Substitutions in a nanobody against a CSD domain-containing protein

The starting design is a nanobody modelled against a cold-shock domain (CSD) protein from the Terrabacteria group. All structures and outcomes here are computed predictions, and none comes from an experiment.

Target: MVDGVCVWWSDEDGWGALRSDEVESDVFVHFSDVDMTGYRSLRAGQRVRFELEPYPRGQDGYFFRAHNVVMI

Starting nanobody: EVQLVESGGGVVQPGGSLRLSCAASGFTISDYMLYWYRQAAGIERELIAYITSGGYIYYVDSVKGRFTISRDNSENTMYLQMNSLRAEDTGLYYCARPNGSRRFAAGNIDEYLHWGQGTLVTVSS

Numbering is sequential along each chain, and residues are the nanobody's unless marked as the target's. In CDR2, Tyr50, Tyr56 and Tyr58 lie along the target strand from Glu51 to Pro54, while Thr52 hydrogen-bonds to target Glu22. Met33 and Tyr35 of CDR1 rest on target Phe64. CDR3 spans two target loops, one around Glu24 and the other from Gly61 to Phe63.

The first variant changes Tyr56 to His, and its predicted hold on the target is far looser than the starting design's. Tyr56 packs against target Met1, Val2, Glu51 and Leu52, hydrogen-bonding to that glutamate and the leucine's backbone. With His, no reliable binding arrangement emerges. The shorter side chain probably cannot span the same partners.

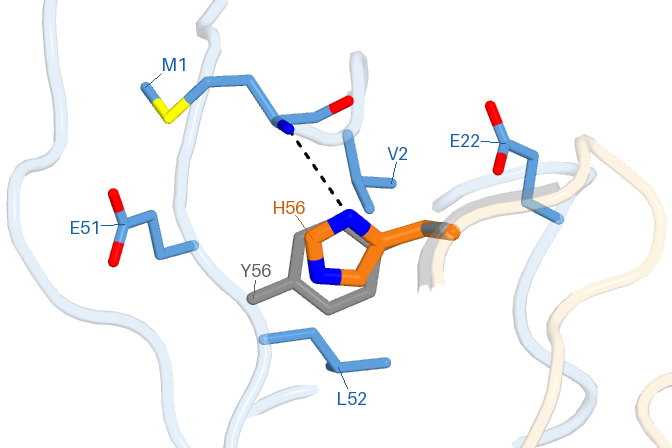
Tyr56 to His near target Met1, Val2, Glu51 and Leu52, with the old side chain gray, the new one orange and target residues blue. Dashes in these pictures mark polar contacts in a single prediction; only those that persist from model to model count as bonds in the text.

Gly54 to Ser, also in CDR2, is likely a setback. Glycine only grazes target Glu22, whereas serine packs against it and adds a hydrogen bond. These added contacts do not explain the loss.

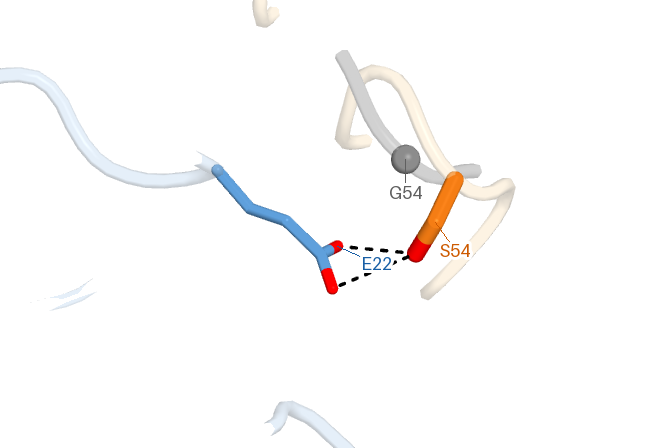
Gly54 to Ser beside target Glu22.

Phe104 to Arg, Ala105 to Trp and Leu113 to Arg, all in CDR3, together likely win on binding against the starting design. Position 104 trades packing on target Gly61 and Tyr62 for contact with target Asp60, including a hydrogen bond to its backbone. Trp105 covers target Gly61 and Phe63, though it loses alanine's backbone hydrogen bond to that glycine. Arg113 forms a salt bridge with target Glu24, where leucine had no steady partner. Positive charge plausibly suits these acidic loops, but the credit cannot be divided. All three substitutions are carried forward.

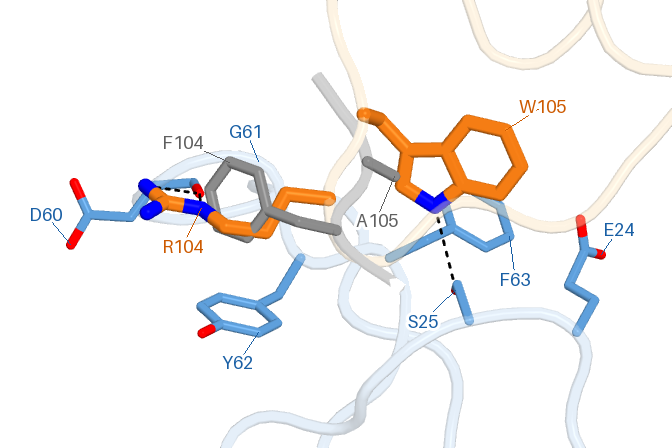
Ala105 to Trp and Phe104 to Arg near target Glu24 and Asp60 to Phe63.

Predicted affinity after Tyr56 to Thr stands far below that of the best design so far. Threonine keeps target Val2 and hydrogen-bonds to target Glu22 and the target Met1 backbone, but gives up target Glu51 and Leu52. Tyr58 also leaves target Glu53. A new salt bridge from Arg104 to target Asp60 does not compensate, which suggests that tyrosine's reach to the strand matters.

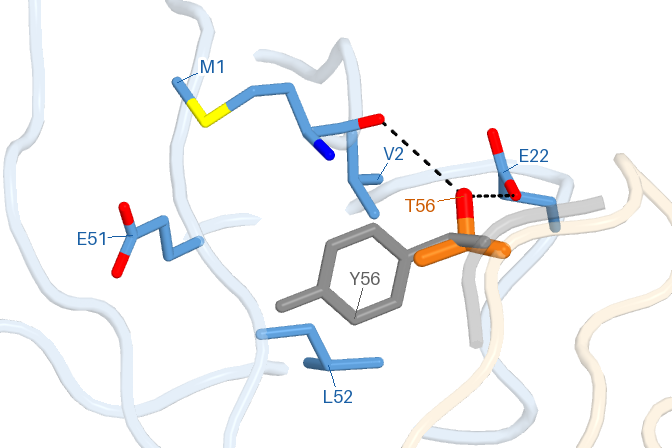
Tyr56 to Thr among target Met1, Val2, Glu22, Glu51 and Leu52.

In a word, the prediction for Arg104 to Trp is neutral. Arginine's hydrogen bond to the target Asp60 backbone gives way to glancing contact with that loop, and Arg103 stops packing against target Arg19. Position 104 appears tolerant, and Arg104 stays.

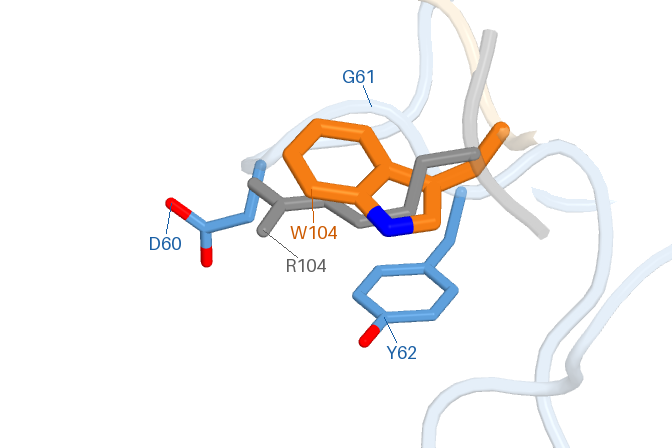
Arg104 to Trp beside target Asp60, Gly61 and Tyr62.

With Tyr35 to Gln, Arg104 to Asn and Trp105 to Ser, the modelled hold is far looser than that of the best design so far. In that design, Tyr35 packs against and hydrogen-bonds to target Glu24, while Arg104 and Trp105 engage target Asp60, Gly61 and Phe63. The variant cannot be placed with confidence, perhaps because two aromatic surfaces go at once.

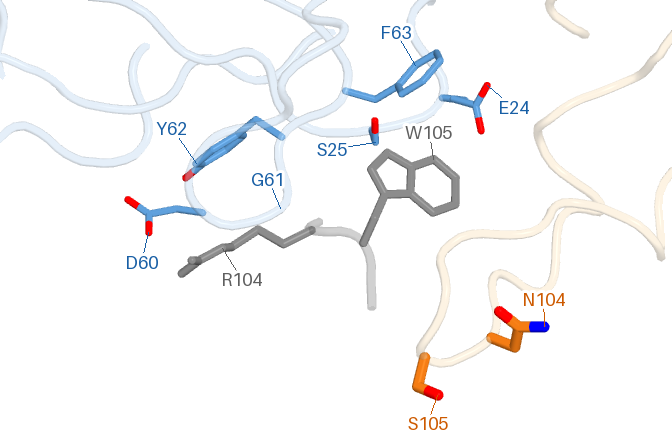
Trp105 to Ser and Arg104 to Asn, overlaid on the earlier pose, near target Asp60 to Phe63.

Gly54 to Val is likely a large setback. Glycine sits at the edge of target Glu22, and with valine the complex has no dependable pose. A side chain that branches close to the backbone may crowd or strain CDR2.

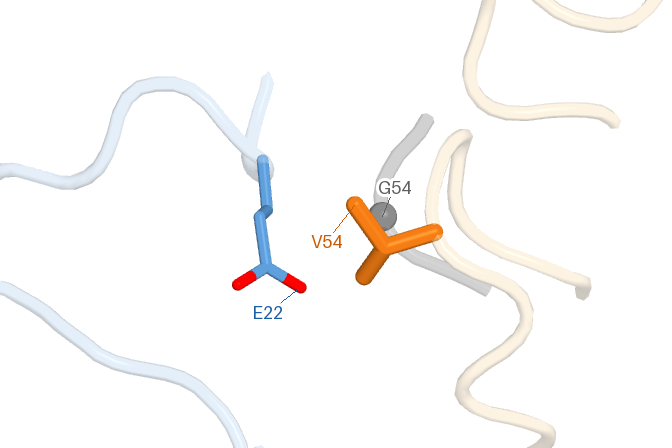
Gly54 to Val beside target Glu22.

Against the best design so far, Tyr35 to Lys, Arg104 to Trp and Trp105 to Val likely lose heavily on binding. No convincing complex shows what becomes of the contacts with target Glu24, Asp60, Gly61 and Phe63. Since Trp104 alone is neutral, suspicion falls on the other two substitutions or on the combination.

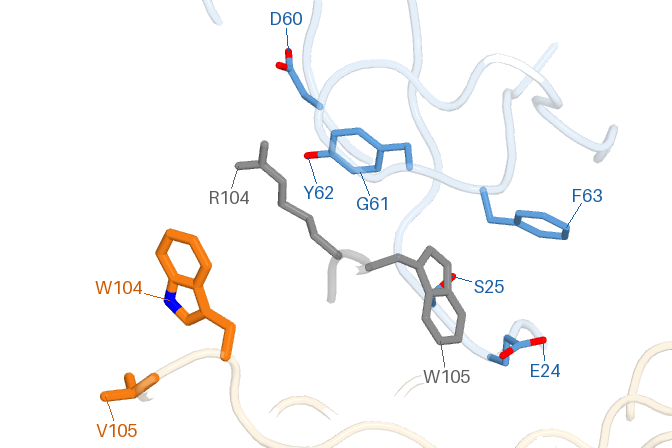
Arg104 to Trp and Trp105 to Val, overlaid on the earlier pose, near target Asp60 to Phe63.

Computed affinity after Tyr56 to Trp, Arg104 to Ser and Trp105 to Tyr stands far below that of the best design so far. Trp56 keeps tyrosine's packing partners but lacks its hydrogen bond to target Glu51. Ser104 scarcely reaches target Asp60, and Arg103 loses its packing against target Arg19. Tyr105 gains hydrogen bonds to target Glu24 and the target Gly61 backbone. The losses apparently outweigh the gains, though no single cause is isolated.

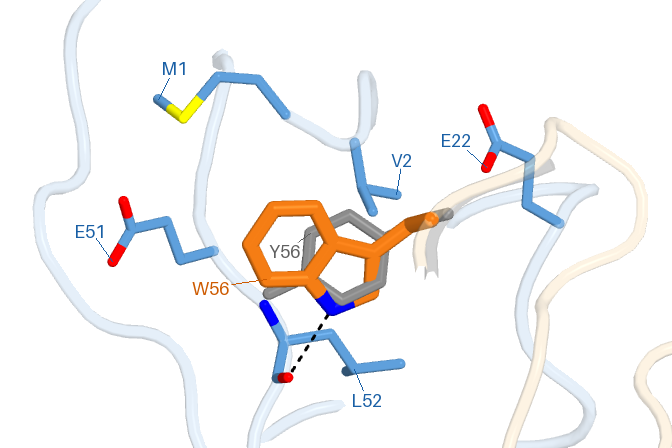
Tyr56 to Trp among target Met1, Val2, Glu51 and Leu52.

For Trp105 to Asn, Ile109 to Trp and Arg113 to His, the prediction in brief is much worse. The substitutions replace two side chains resting on target Phe63 and the arginine paired with target Glu24. The variant finds no trustworthy placement, so their separate effects are unknown.

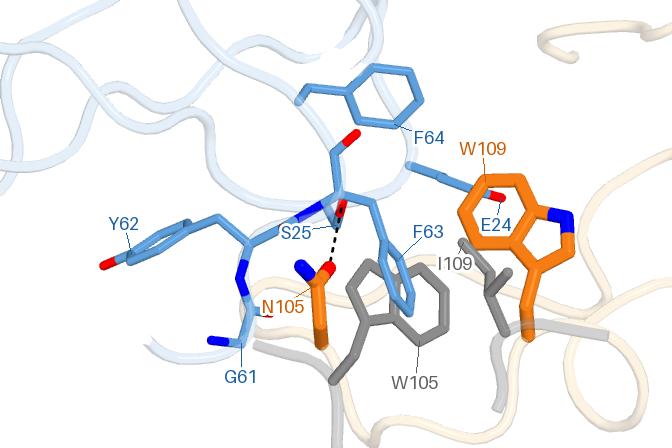
Trp105 to Asn and Ile109 to Trp near target Glu24, Gly61, Phe63 and Phe64.

Judged against the best design so far, the Trp105 to Phe variant has a firmer predicted hold. Phenylalanine keeps target Phe63, adds packing against target Glu24 and Ser25, and restores the backbone hydrogen bond with target Gly61. The smaller ring seems to fit better between the two loops. Phe105 is carried forward.

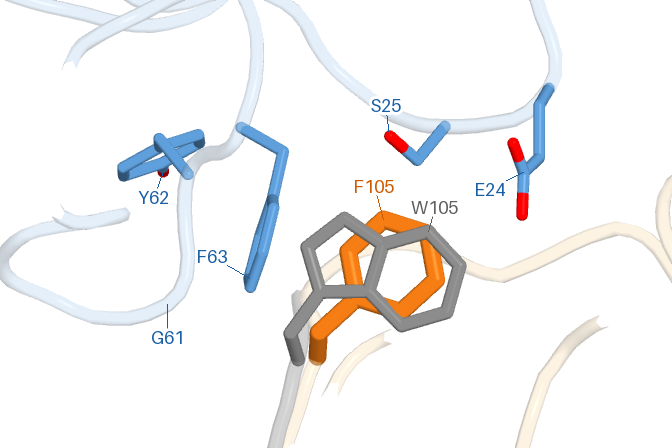
Trp105 to Phe among target Glu24, Ser25, Gly61 and Phe63.

Phe105 to Tyr is likely a setback. Tyrosine keeps phenylalanine's contacts and adds a hydrogen bond to target Glu24, against which Tyr35 now also packs. The contacts leave the loss unexplained, though burying a hydroxyl can cost more than its hydrogen bond repays.

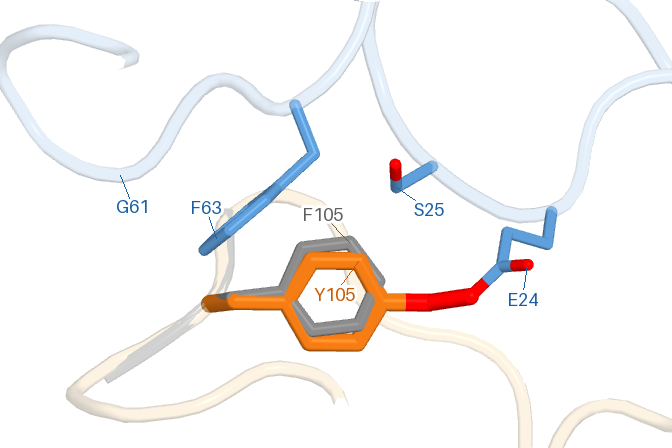
Phe105 to Tyr among target Glu24, Ser25, Gly61 and Phe63.

Against the best design so far, Phe105 to Pro likely loses on binding. Proline still meets target Ser25 and Phe63 but misses target Glu24. The backbone hydrogen bond with target Gly61 disappears, consistent with proline having no amide hydrogen. Arg103 and Arg104 also lose packing against target Asp26 and Gly61, respectively.

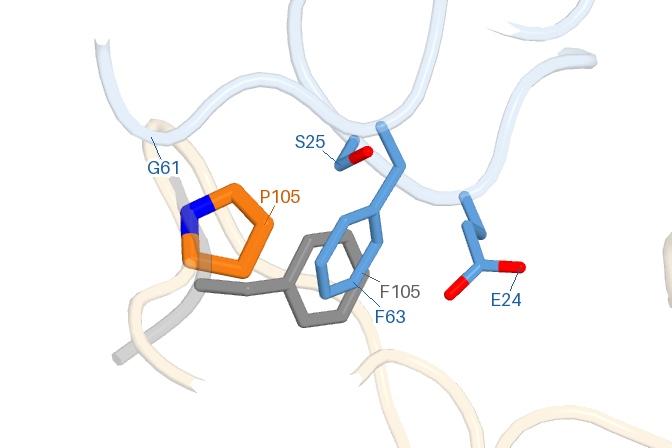
Phe105 to Pro among target Glu24, Ser25, Gly61 and Phe63.

Expected affinity after Met33 to Tyr stands far below that of the best design so far. Tyrosine retains methionine's partners, target Val23 and Phe64, and hydrogen-bonds to the target Glu22 backbone, while Glu44 gains a salt bridge with target Arg57. However, Tyr35 leaves target Phe64, and Tyr50 and Thr52 lose their hydrogen bonds to target Leu52 and Glu22. The rigid ring probably displaces neighbours that flexible methionine accommodates.

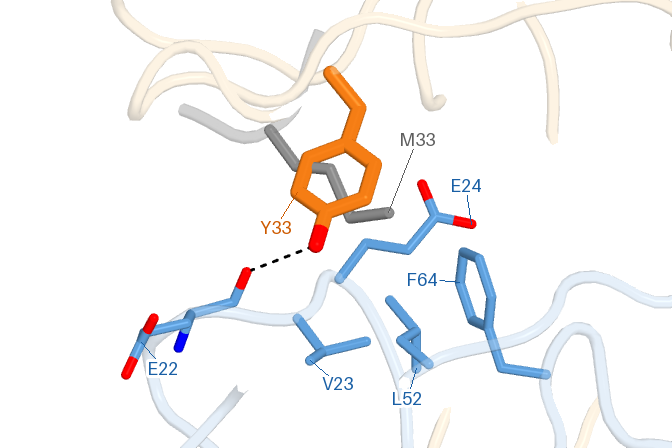
Met33 to Tyr among target Glu22, Val23, Leu52 and Phe64.

Summed up, Thr52 to Ser, Ser101 to Ala and Phe105 to Ala are predicted to be much worse. Beforehand, Thr52 hydrogen-bonds to target Glu22, Ser101 skims target Glu24, and Phe105 bridges the two loops. Afterwards, the pose is uncertain. Losing the ring may contribute, but the starting design docks with Ala105, so that may not be the whole cause.

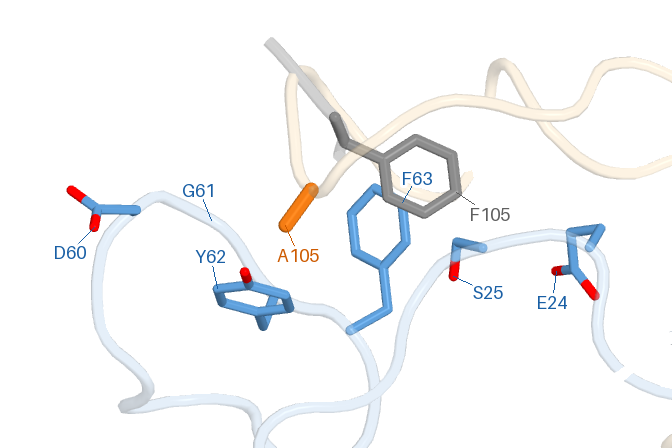
Phe105 to Ala near target Glu24, Ser25, Gly61 and Phe63.

With Thr52 to Val, Gly55 to Lys and Tyr112 to Ala, the computed hold is far looser than that of the best design so far. Gly55 and Tyr112 only brush target Glu22 and Glu24, respectively, while valine lacks the hydroxyl that Thr52 offers target Glu22. No credible pose is available to separate these effects.

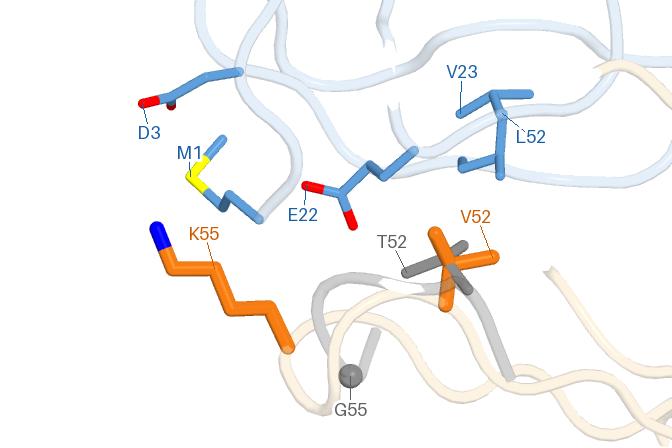
Thr52 to Val and Gly55 to Lys, overlaid on the earlier pose, near target Met1, Glu22 and Val23.

Gly54 to Arg is likely a wash. Arginine packs against target Glu22, which glycine hardly meets. Size alone therefore cannot explain the serine and valine results, and a flexible, positive side chain near an acid may offset the cost of replacing glycine. Gly54 stays.

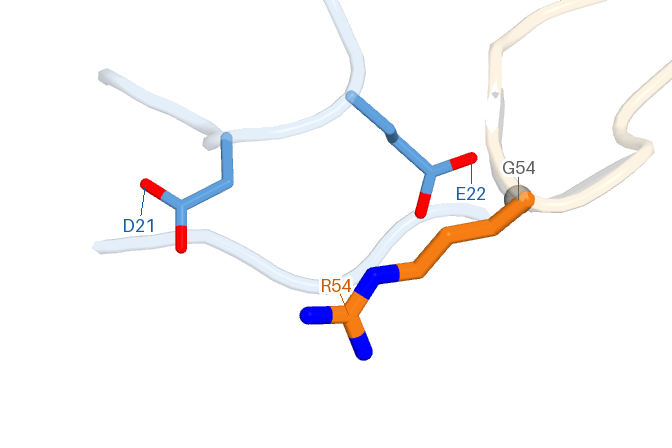
Gly54 to Arg beside target Asp21 and Glu22.

The best design overall carries Phe104 to Arg, Ala105 to Phe and Leu113 to Arg. It is predicted to bind far better than the start, with moderate confidence in the modelled interface.

Final nanobody: EVQLVESGGGVVQPGGSLRLSCAASGFTISDYMLYWYRQAAGIERELIAYITSGGYIYYVDSVKGRFTISRDNSENTMYLQMNSLRAEDTGLYYCARPNGSRRRFAGNIDEYRHWGQGTLVTVSS

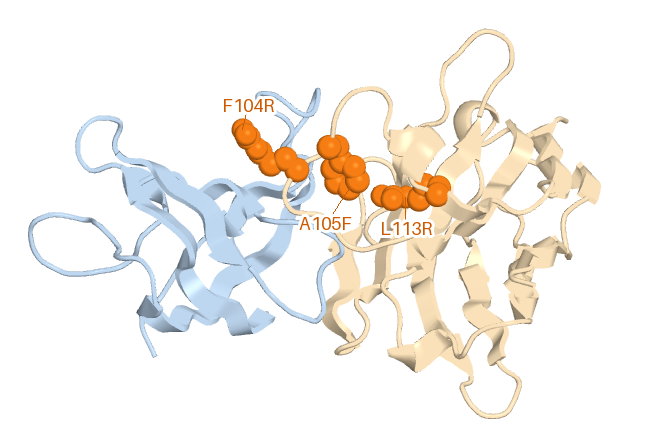
The final complex, with the target pale blue, the nanobody pale orange and side chains that differ from the start as orange spheres.

The predictions favor tyrosines along the target strand, notably Tyr56 with both its ring and its hydroxyl, and flexible Met33 against target Val23 and Phe64. In CDR3 they favor phenylalanine at 105, between target Glu24 and Phe63, with its backbone bonded to target Gly61. Arg104 and Arg113 appear to suit the acidic loops, although their benefit is seen only in combination and 104 also accepts tryptophan. Tyr35, Thr52 and Ile109 seem worth keeping, on evidence from combined substitutions alone. The predictions disfavor histidine or threonine at 56, tyrosine at 33, serine or valine at 54, and tyrosine or proline at 105. On this surface, an extra hydrogen bond is no guarantee of better predicted binding.